Mutating a minibinder against Schistosoma replication factor C subunit 5

The starting design is a helical minibinder of 79 residues, modelled against replication factor C subunit 5 from Schistosoma.

Target sequence: MSVCVFEKLHQMKGKQKSLLFLFSVDLTDDGVKAIYQFASGDMRKSINLLQSTSMSSKTVDGPSVYACVAYPSPAEVRSLLDHVLNEPISTAYHNITTVKNLKGIALQDIITEIHPLIMRIDLPDAIRCDLLIALSDIENRMSQGASERLQLGAFVSAFTRAKIALESKIP

Starting design: MRRFRRELERLLDEYLGGTAGLPAATRDRRRRLRRALRLRVRYGVEAAFRENPPEDEAGAEAVARPFLRVARRVLRAAQ

Predicted starting complex, target first:
């Protein structure tokens, strides 16, 4: 996977003047993985994304690629999950809103990426079930044109209900 | 992925099938849970592949198996 993209980029370095920047780009292995993920194997998209990321970051690594495309990184999603499960509803809502506005991240993308964490973490299965249903309902409402701001409230509310349920199960 | 989806559908039918005579609210909750698990388990497996890219089909199935196990547990808890 990563070797193929890296090898193709090296093969192209000597063929076009517009690709000369490739000789000076500091590209890490996790940067290659991130480019592969977002470019979906399209070499023109890969080159454009690499070039765009290199303009805003000295090193093209995983975090810099995610920032360039305004997509939540795994670390950011885990941080958001920790915050919504441990903070009061108003604080959680404010923190998520601030992060979304600063980084341009869509709620849909947060929901998409928080799902694997919900499937993996140690939650009572009944609470996991209610979270999964709530997130699916939020996605469905947004696909039908519901306001992202209102659905962010529903998102925080779903996790607040999960938090309350977790506290009631502590012996 | 195709085998994973088939296994998921068998699991959904096992636990959520046979809605005759159930209250409307129960049927609605089962429909919503079926939708949730189809999307969430599938996308969970895709994220796991990004973190630990499998090298062959056997590796892909091993990465996906925990997600099916959790889906079964969730379905049992929804009963």
């Amino acid at each position: 996977m990563s070797v193929c993209v890296f090898e193709k980029l090296h093969q192209m370095k000597g063929k076009q003047k517009s690709l000369l920047f490739l000789f000076s780009v500091d590209l890490t292995d996790d940067g290659v993985k991130a480019i592969y993920q977002f470019a979906s194997g399209d070499m023109r998209k890969s080159i454009n994304l690499l070039q765009s990321t290199s303009m805003s970051s000295k090193t093209v690594d995983g975090p810099s690629v995610y920032a360039c495309v305004a997509y939540p990184s795994p670390a950011e999603v885990r941080s958001l999950l920790d915050h919504v499960l441990n903070e009061p509803i108003s604080t959680a809502y404010h923190n998520i809103t601030t992060v979304k506005n600063l980084k341009g991240i869509a709620l849909q993308d947060i929901i998409t990426e928080i799902h694997p964490l919900i499937m993996r973490i140690d939650l009572p299965d009944a609470i996991r079930c209610d979270l999964l249903i709530a997130l699916s309902d939020i996605e469905n409402r947004m696909s039908q044109g519901a306001s992202e701001r209102l659905q962010l409230g529903a998102f925080v509310s779903a996790f607040t209900r999960a938090k309350i349920a977790l506290e009631s199960k502590i012996p | 992925m195709r085998r994973f989806r088939r296994e998921l559908e068998r699991l959904l039918d096992e636990y959520l099938g046979g809605t005759a005579g159930l209250p409307a609210a129960t049927r609605d909750r089962r429909r919503r849970l079926r939708r949730a698990l189809r999307l969430r388990v599938r996308y969970g497996v895709e994220a796991a592949f990004r973190e630990n890219p499998p090298e062959d089909e056997a590796g892909a199935e091993a990465v996906a198996r925990p997600f099916l196990r959790v889906a079964r547990r969730v379905l049992r808890a929804a009963q």

The binder meets a helical face of the target with its second and third helices. On helix 2, R29 forms a salt bridge with the target's D130, while R32 and R35 pair with its D137. Binder residues L33 and A36 cover the target's C129, I133 and L132, and farther along, R40 reaches its H115, L132 and E139. Helix 3 lies over the target's M119 and the stretch around D125 and R128.

All structures and outcomes here are computer predictions, untested by experiment. Each round mutates the binder and compares it with the reference, the best design so far.

1. What do V41F and A64L do together? The predicted effect is positive, and the double mutant becomes the reference. V41, on helix 2, only grazes the target's M119, and F41 keeps no lasting hold on the target. Position 64, on helix 3, has none before or after. The contacts don't explain the gain, and this round cannot divide it between the mutations.

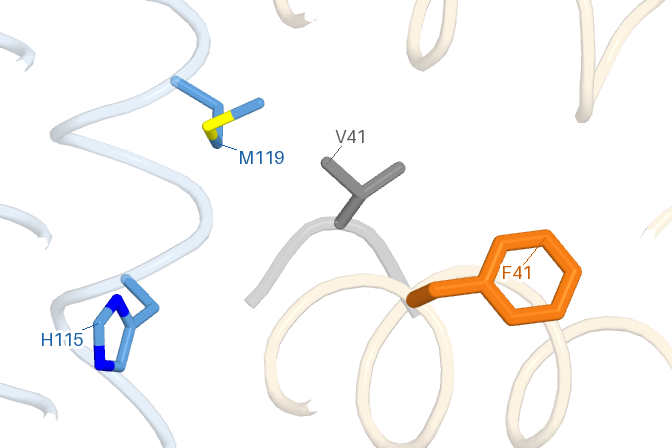
V41F near the target's H115 and M119, with the old side chain in gray, the new one in orange and target residues in blue. Dashes in these pictures mark polar contacts in a single prediction; the text follows the consensus of the predictions, so the two can differ.

2. How does R32K fare? Predicted affinity falls sharply. The lysine still rests against the target's I133, but the salt bridge with D137 is gone. Positive charge alone seems insufficient here, perhaps because the bridge needs arginine's longer reach and broad guanidinium group.

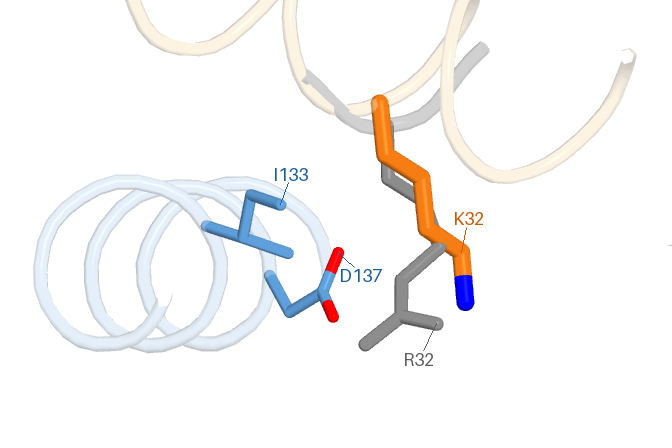
R32K with the target's I133 and D137.

3. What happens with L64A, which restores the original alanine? Computed binding goes up, making this the reference. Neither residue engages the target, so any explanation probably lies within the binder. V41F is now the only difference from the start, which shows that it gives a predicted gain by itself.

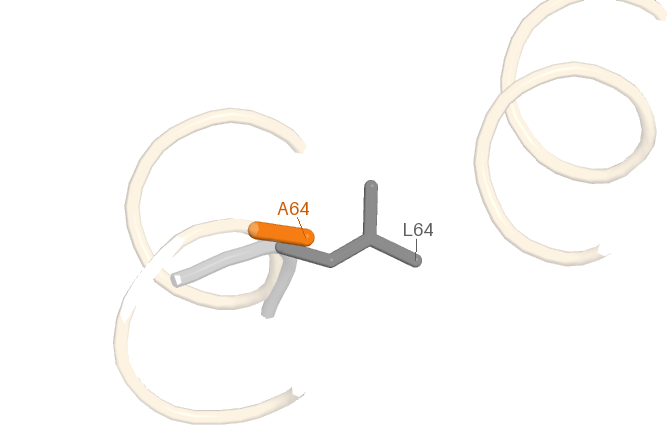
L64A, with no target residue close enough to be drawn.

4. What about R29K combined with R73Y? The pair brings a large predicted loss, and the binder can no longer be placed reliably on the target. In the reference, R29 bridges to the target's D130 and leans on I133, while R73, on helix 3, bridges to D125. Disturbing either could matter, and their effects are not separated here.

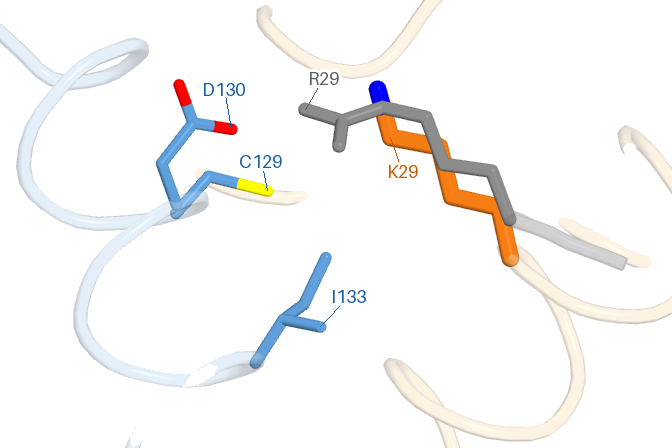
R29K with the target's C129, D130 and I133.

5. How does helix 3 respond to R73P and A77V? Predicted affinity is about unchanged, so the reference stays. P73 still touches the target's D125 but gives up the salt bridge, and also removes a positive charge near the target's R128. V77 adds A126 to the alanine's contact with D125, while the binder's R40 and V74 slip off L132. These changes may offset one another.

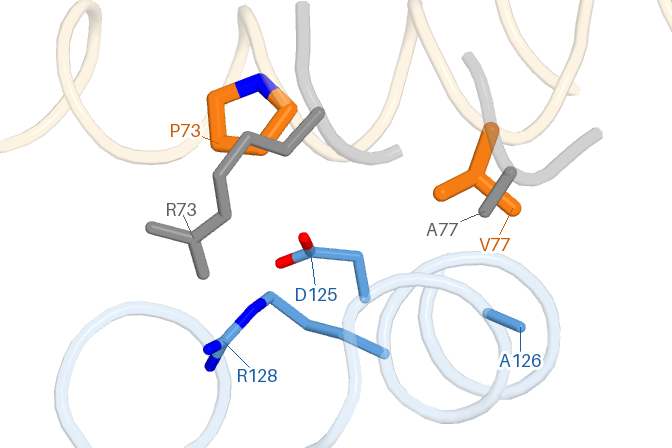
A77V and R73P with the target's D125, A126 and R128.

6. What comes of L37Y on helix 2? Computed binding drops steeply, and the position of the binder becomes uncertain. The original leucine only brushes the target's L132, which says little about so large an effect. It may occupy a tight space that supports the binder's fold and cannot take a tyrosine ring.

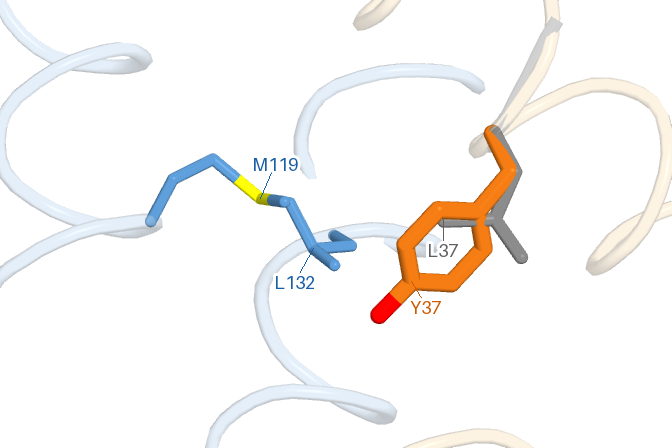
L37Y laid onto the earlier design's pose, with the target's M119 and L132.

7. What does R29I do? The predicted effect is strongly negative. Isoleucine cannot form the salt bridge with the target's D130, and it hardly reaches I133. Arginine appears to do two jobs here, pairing its charged tip with the aspartate and laying its carbon chain against the hydrophobic neighbour.

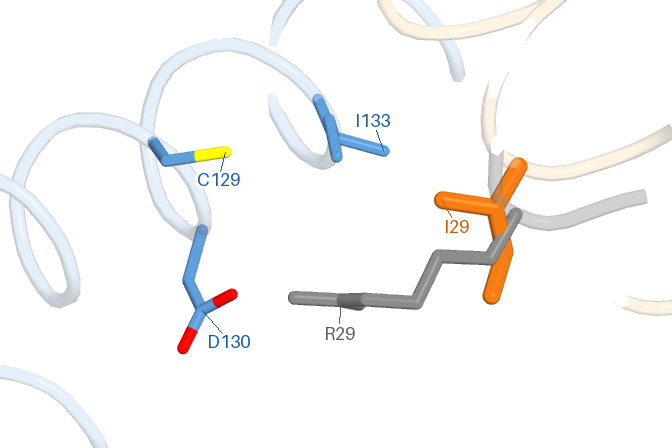
R29I with the target's C129, D130 and I133.

8. How about A77L? This is a large predicted loss. Like the earlier valine, leucine touches the target's D125 and A126, but the interface rearranges further. The binder's R40 moves onto P116 and M119 and breaks its bridge with E139, while V74 leaves R128 and L132. Valine was tolerated alongside R73P, so the longer leucine may be wedging the helices apart.

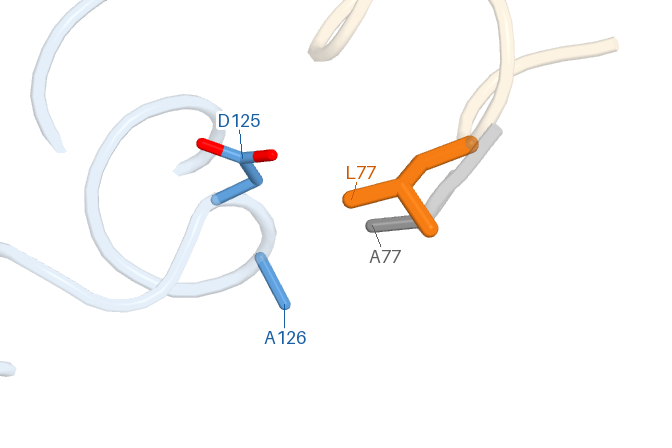
A77L with the target's D125 and A126.

9. What follows from R40K with G44L? Predicted affinity falls a long way, although contacts are added. K40 keeps the arginine's contacts with the target's H115, L132 and E139 and gains a hydrogen bond to H115. L44 presses on H115, P116 and M119, where glycine only skimmed H115, and the binder's Y43 gains a hydrogen bond to E139. These contacts don't account for the loss, and neither mutation can be singled out.

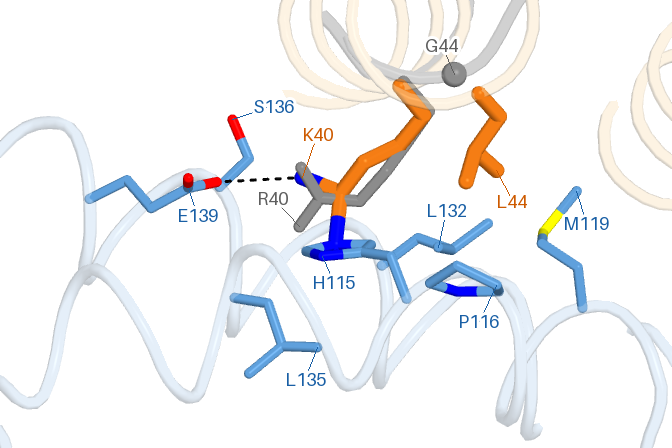
R40K and G44L with the target's H115, P116, M119, L132, L135, S136 and E139.

10. Where does L37A lead? Computed binding goes far down, with no dependable placement of the binder. Both a smaller and a larger side chain have now brought heavy predicted losses here. Since the leucine has so little contact with the target's L132, the likelier reason is that its shape holds the binding helices in position.

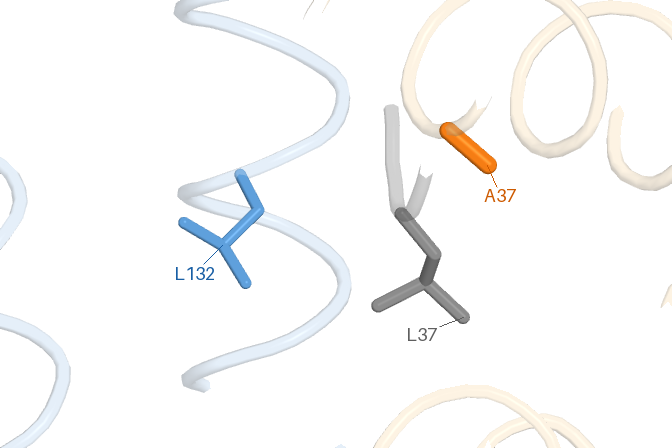
L37A with the target's L132.

11. What is the effect of L33K? Predicted affinity plunges, and no convincing arrangement of the complex emerges. The leucine covers the target's C129 and I133, a nonpolar patch. A lysine there would probably have to shed water from its charged end with little in return.

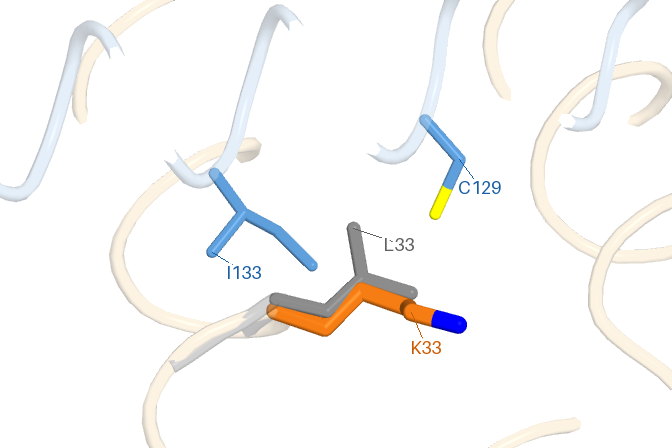
L33K laid onto the earlier design's pose, with the target's C129 and I133.

12. How does Y43P turn out? The predicted effect is negative. The tyrosine's light touch on the target's H115 disappears, and the binder's R40 loses contact with L132. Proline lacks the backbone hydrogen that a helix uses for bonding, so it may distort this part of helix 2.

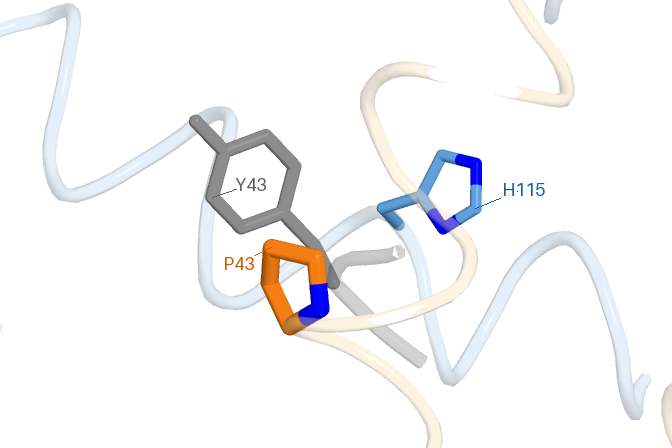
Y43P with the target's H115.

13. What if R29I is paired with A71I? The result is a heavy predicted loss, with the binding arrangement left in doubt. A71, on helix 3, has no regular contact with the target. Removing the arginine that bridges to the target's D130 was already costly alone, so A71I provides no rescue, and its own effect remains unknown.

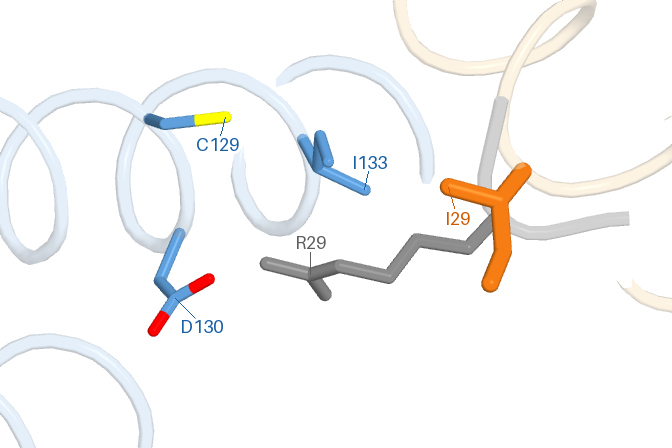
R29I with the target's C129, D130 and I133.

14. What does R40F change? Predicted affinity rises sharply, and this variant becomes the reference. Phenylalanine gives up the salt bridge with the target's E139 but keeps H115 and L132 and adds M119. The binder's Y43 now lies against E139 and hydrogen bonds to it, A36 gains contact with I133, and V74 loses L132. This largely nonpolar site seems to suit an aromatic ring better than a charged chain. The Y43 hydrogen bond also appeared in round 9, so it is unlikely to explain the gain alone.

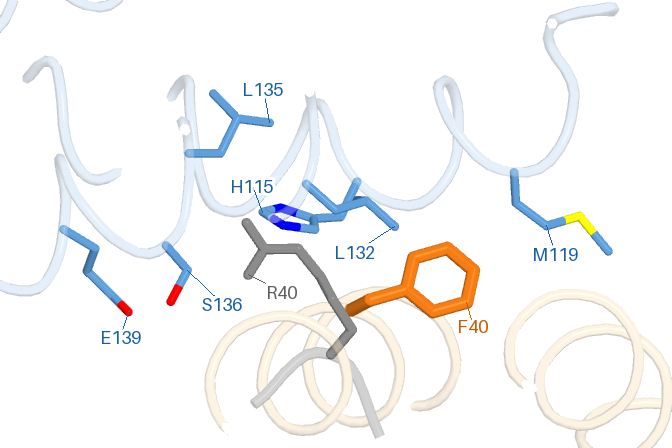
R40F with the target's H115, M119, L132, L135, S136 and E139.

15. And R32Y? Computed binding goes down sharply, and the model cannot settle on where the binder sits. Tyrosine has no charge to replace the arginine's salt bridge with the target's D137. Taken with R32K, this suggests that the bridge matters and that arginine is particularly suited to making it.

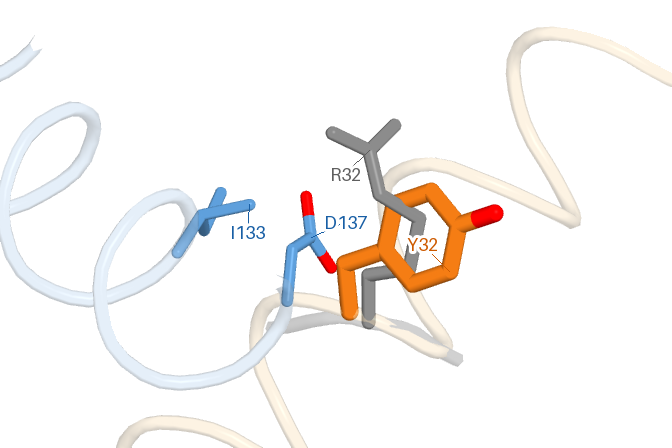
R32Y laid onto the earlier design's pose, with the target's I133 and D137.

16. What does V74I bring? Computed binding holds about level, and the mutation is not kept. Isoleucine sits against the target's R128 and C129 just as valine does. There seems to be room for the extra carbon, but it finds no new partner.

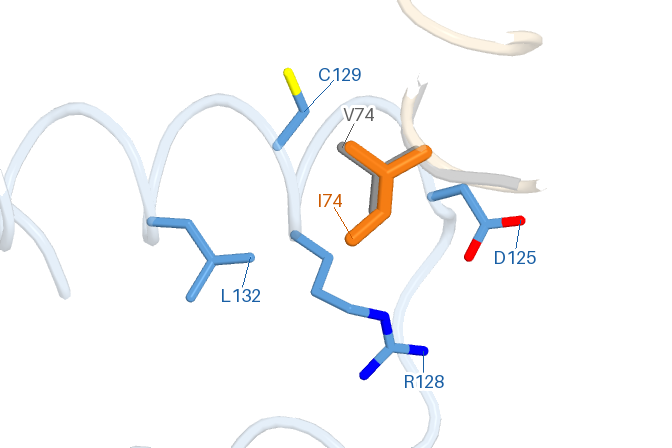
V74I with the target's D125, R128, C129 and L132.

17. What happens with R73L and A78H? The predicted effect is roughly neutral, and the reference stands. L73 loses the salt bridge with the target's D125 and scarcely meets it, while H78, like the alanine, only skims C129. As in round 5, the bridge appears dispensable, possibly because the binder's R73 is also repelled by the target's R128.

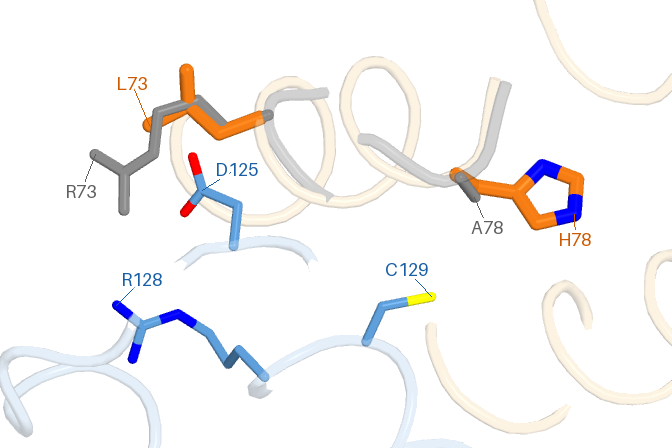
R73L and A78H with the target's D125, R128 and C129.

The best design overall comes from round 14. It carries R40F and V41F, has a confidently modelled interface, and shows a large predicted gain over the start.

Final design: MRRFRRELERLLDEYLGGTAGLPAATRDRRRRLRRALRLFFRYGVEAAFRENPPEDEAGAEAVARPFLRVARRVLRAAQ

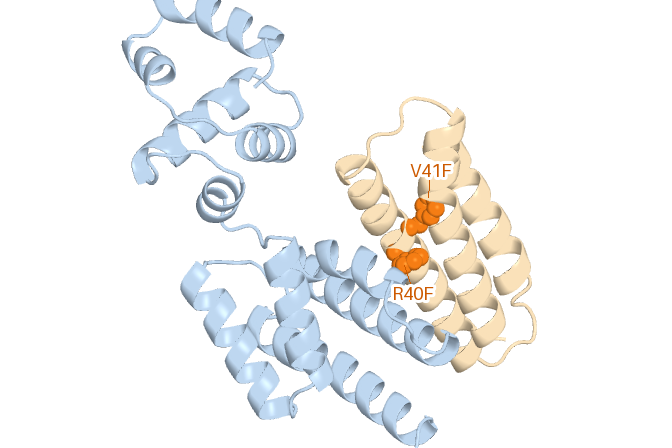
The whole final complex, with the target in pale blue, the binder in pale orange and the side chains that differ from the start as orange spheres.

For this target, the predictions favor a helix 2 that combines salt bridges with hydrophobic packing. They favor arginine at binder positions 29 and 32, facing the target's D130 and D137, leucine at 33 over its C129 and I133, and phenylalanine at 40 against its H115, M119 and L132. The binder's Y43 supplies a hydrogen bond to E139. Its R35 and R50 bridge to the target's D137 and E113, though neither was varied. Leucine at 37 and phenylalanine at 41 are also favored, despite little or no direct contact.

Helix 3 looks more forgiving at binder positions 73, 74 and 78, with alanine preferred over leucine at 64 and 77. The predictions argue against replacing the arginines at 29 and 32, even with lysine, putting charge at 33, resizing 37, or placing proline at 43. Added contacts alone do not ensure better computed binding.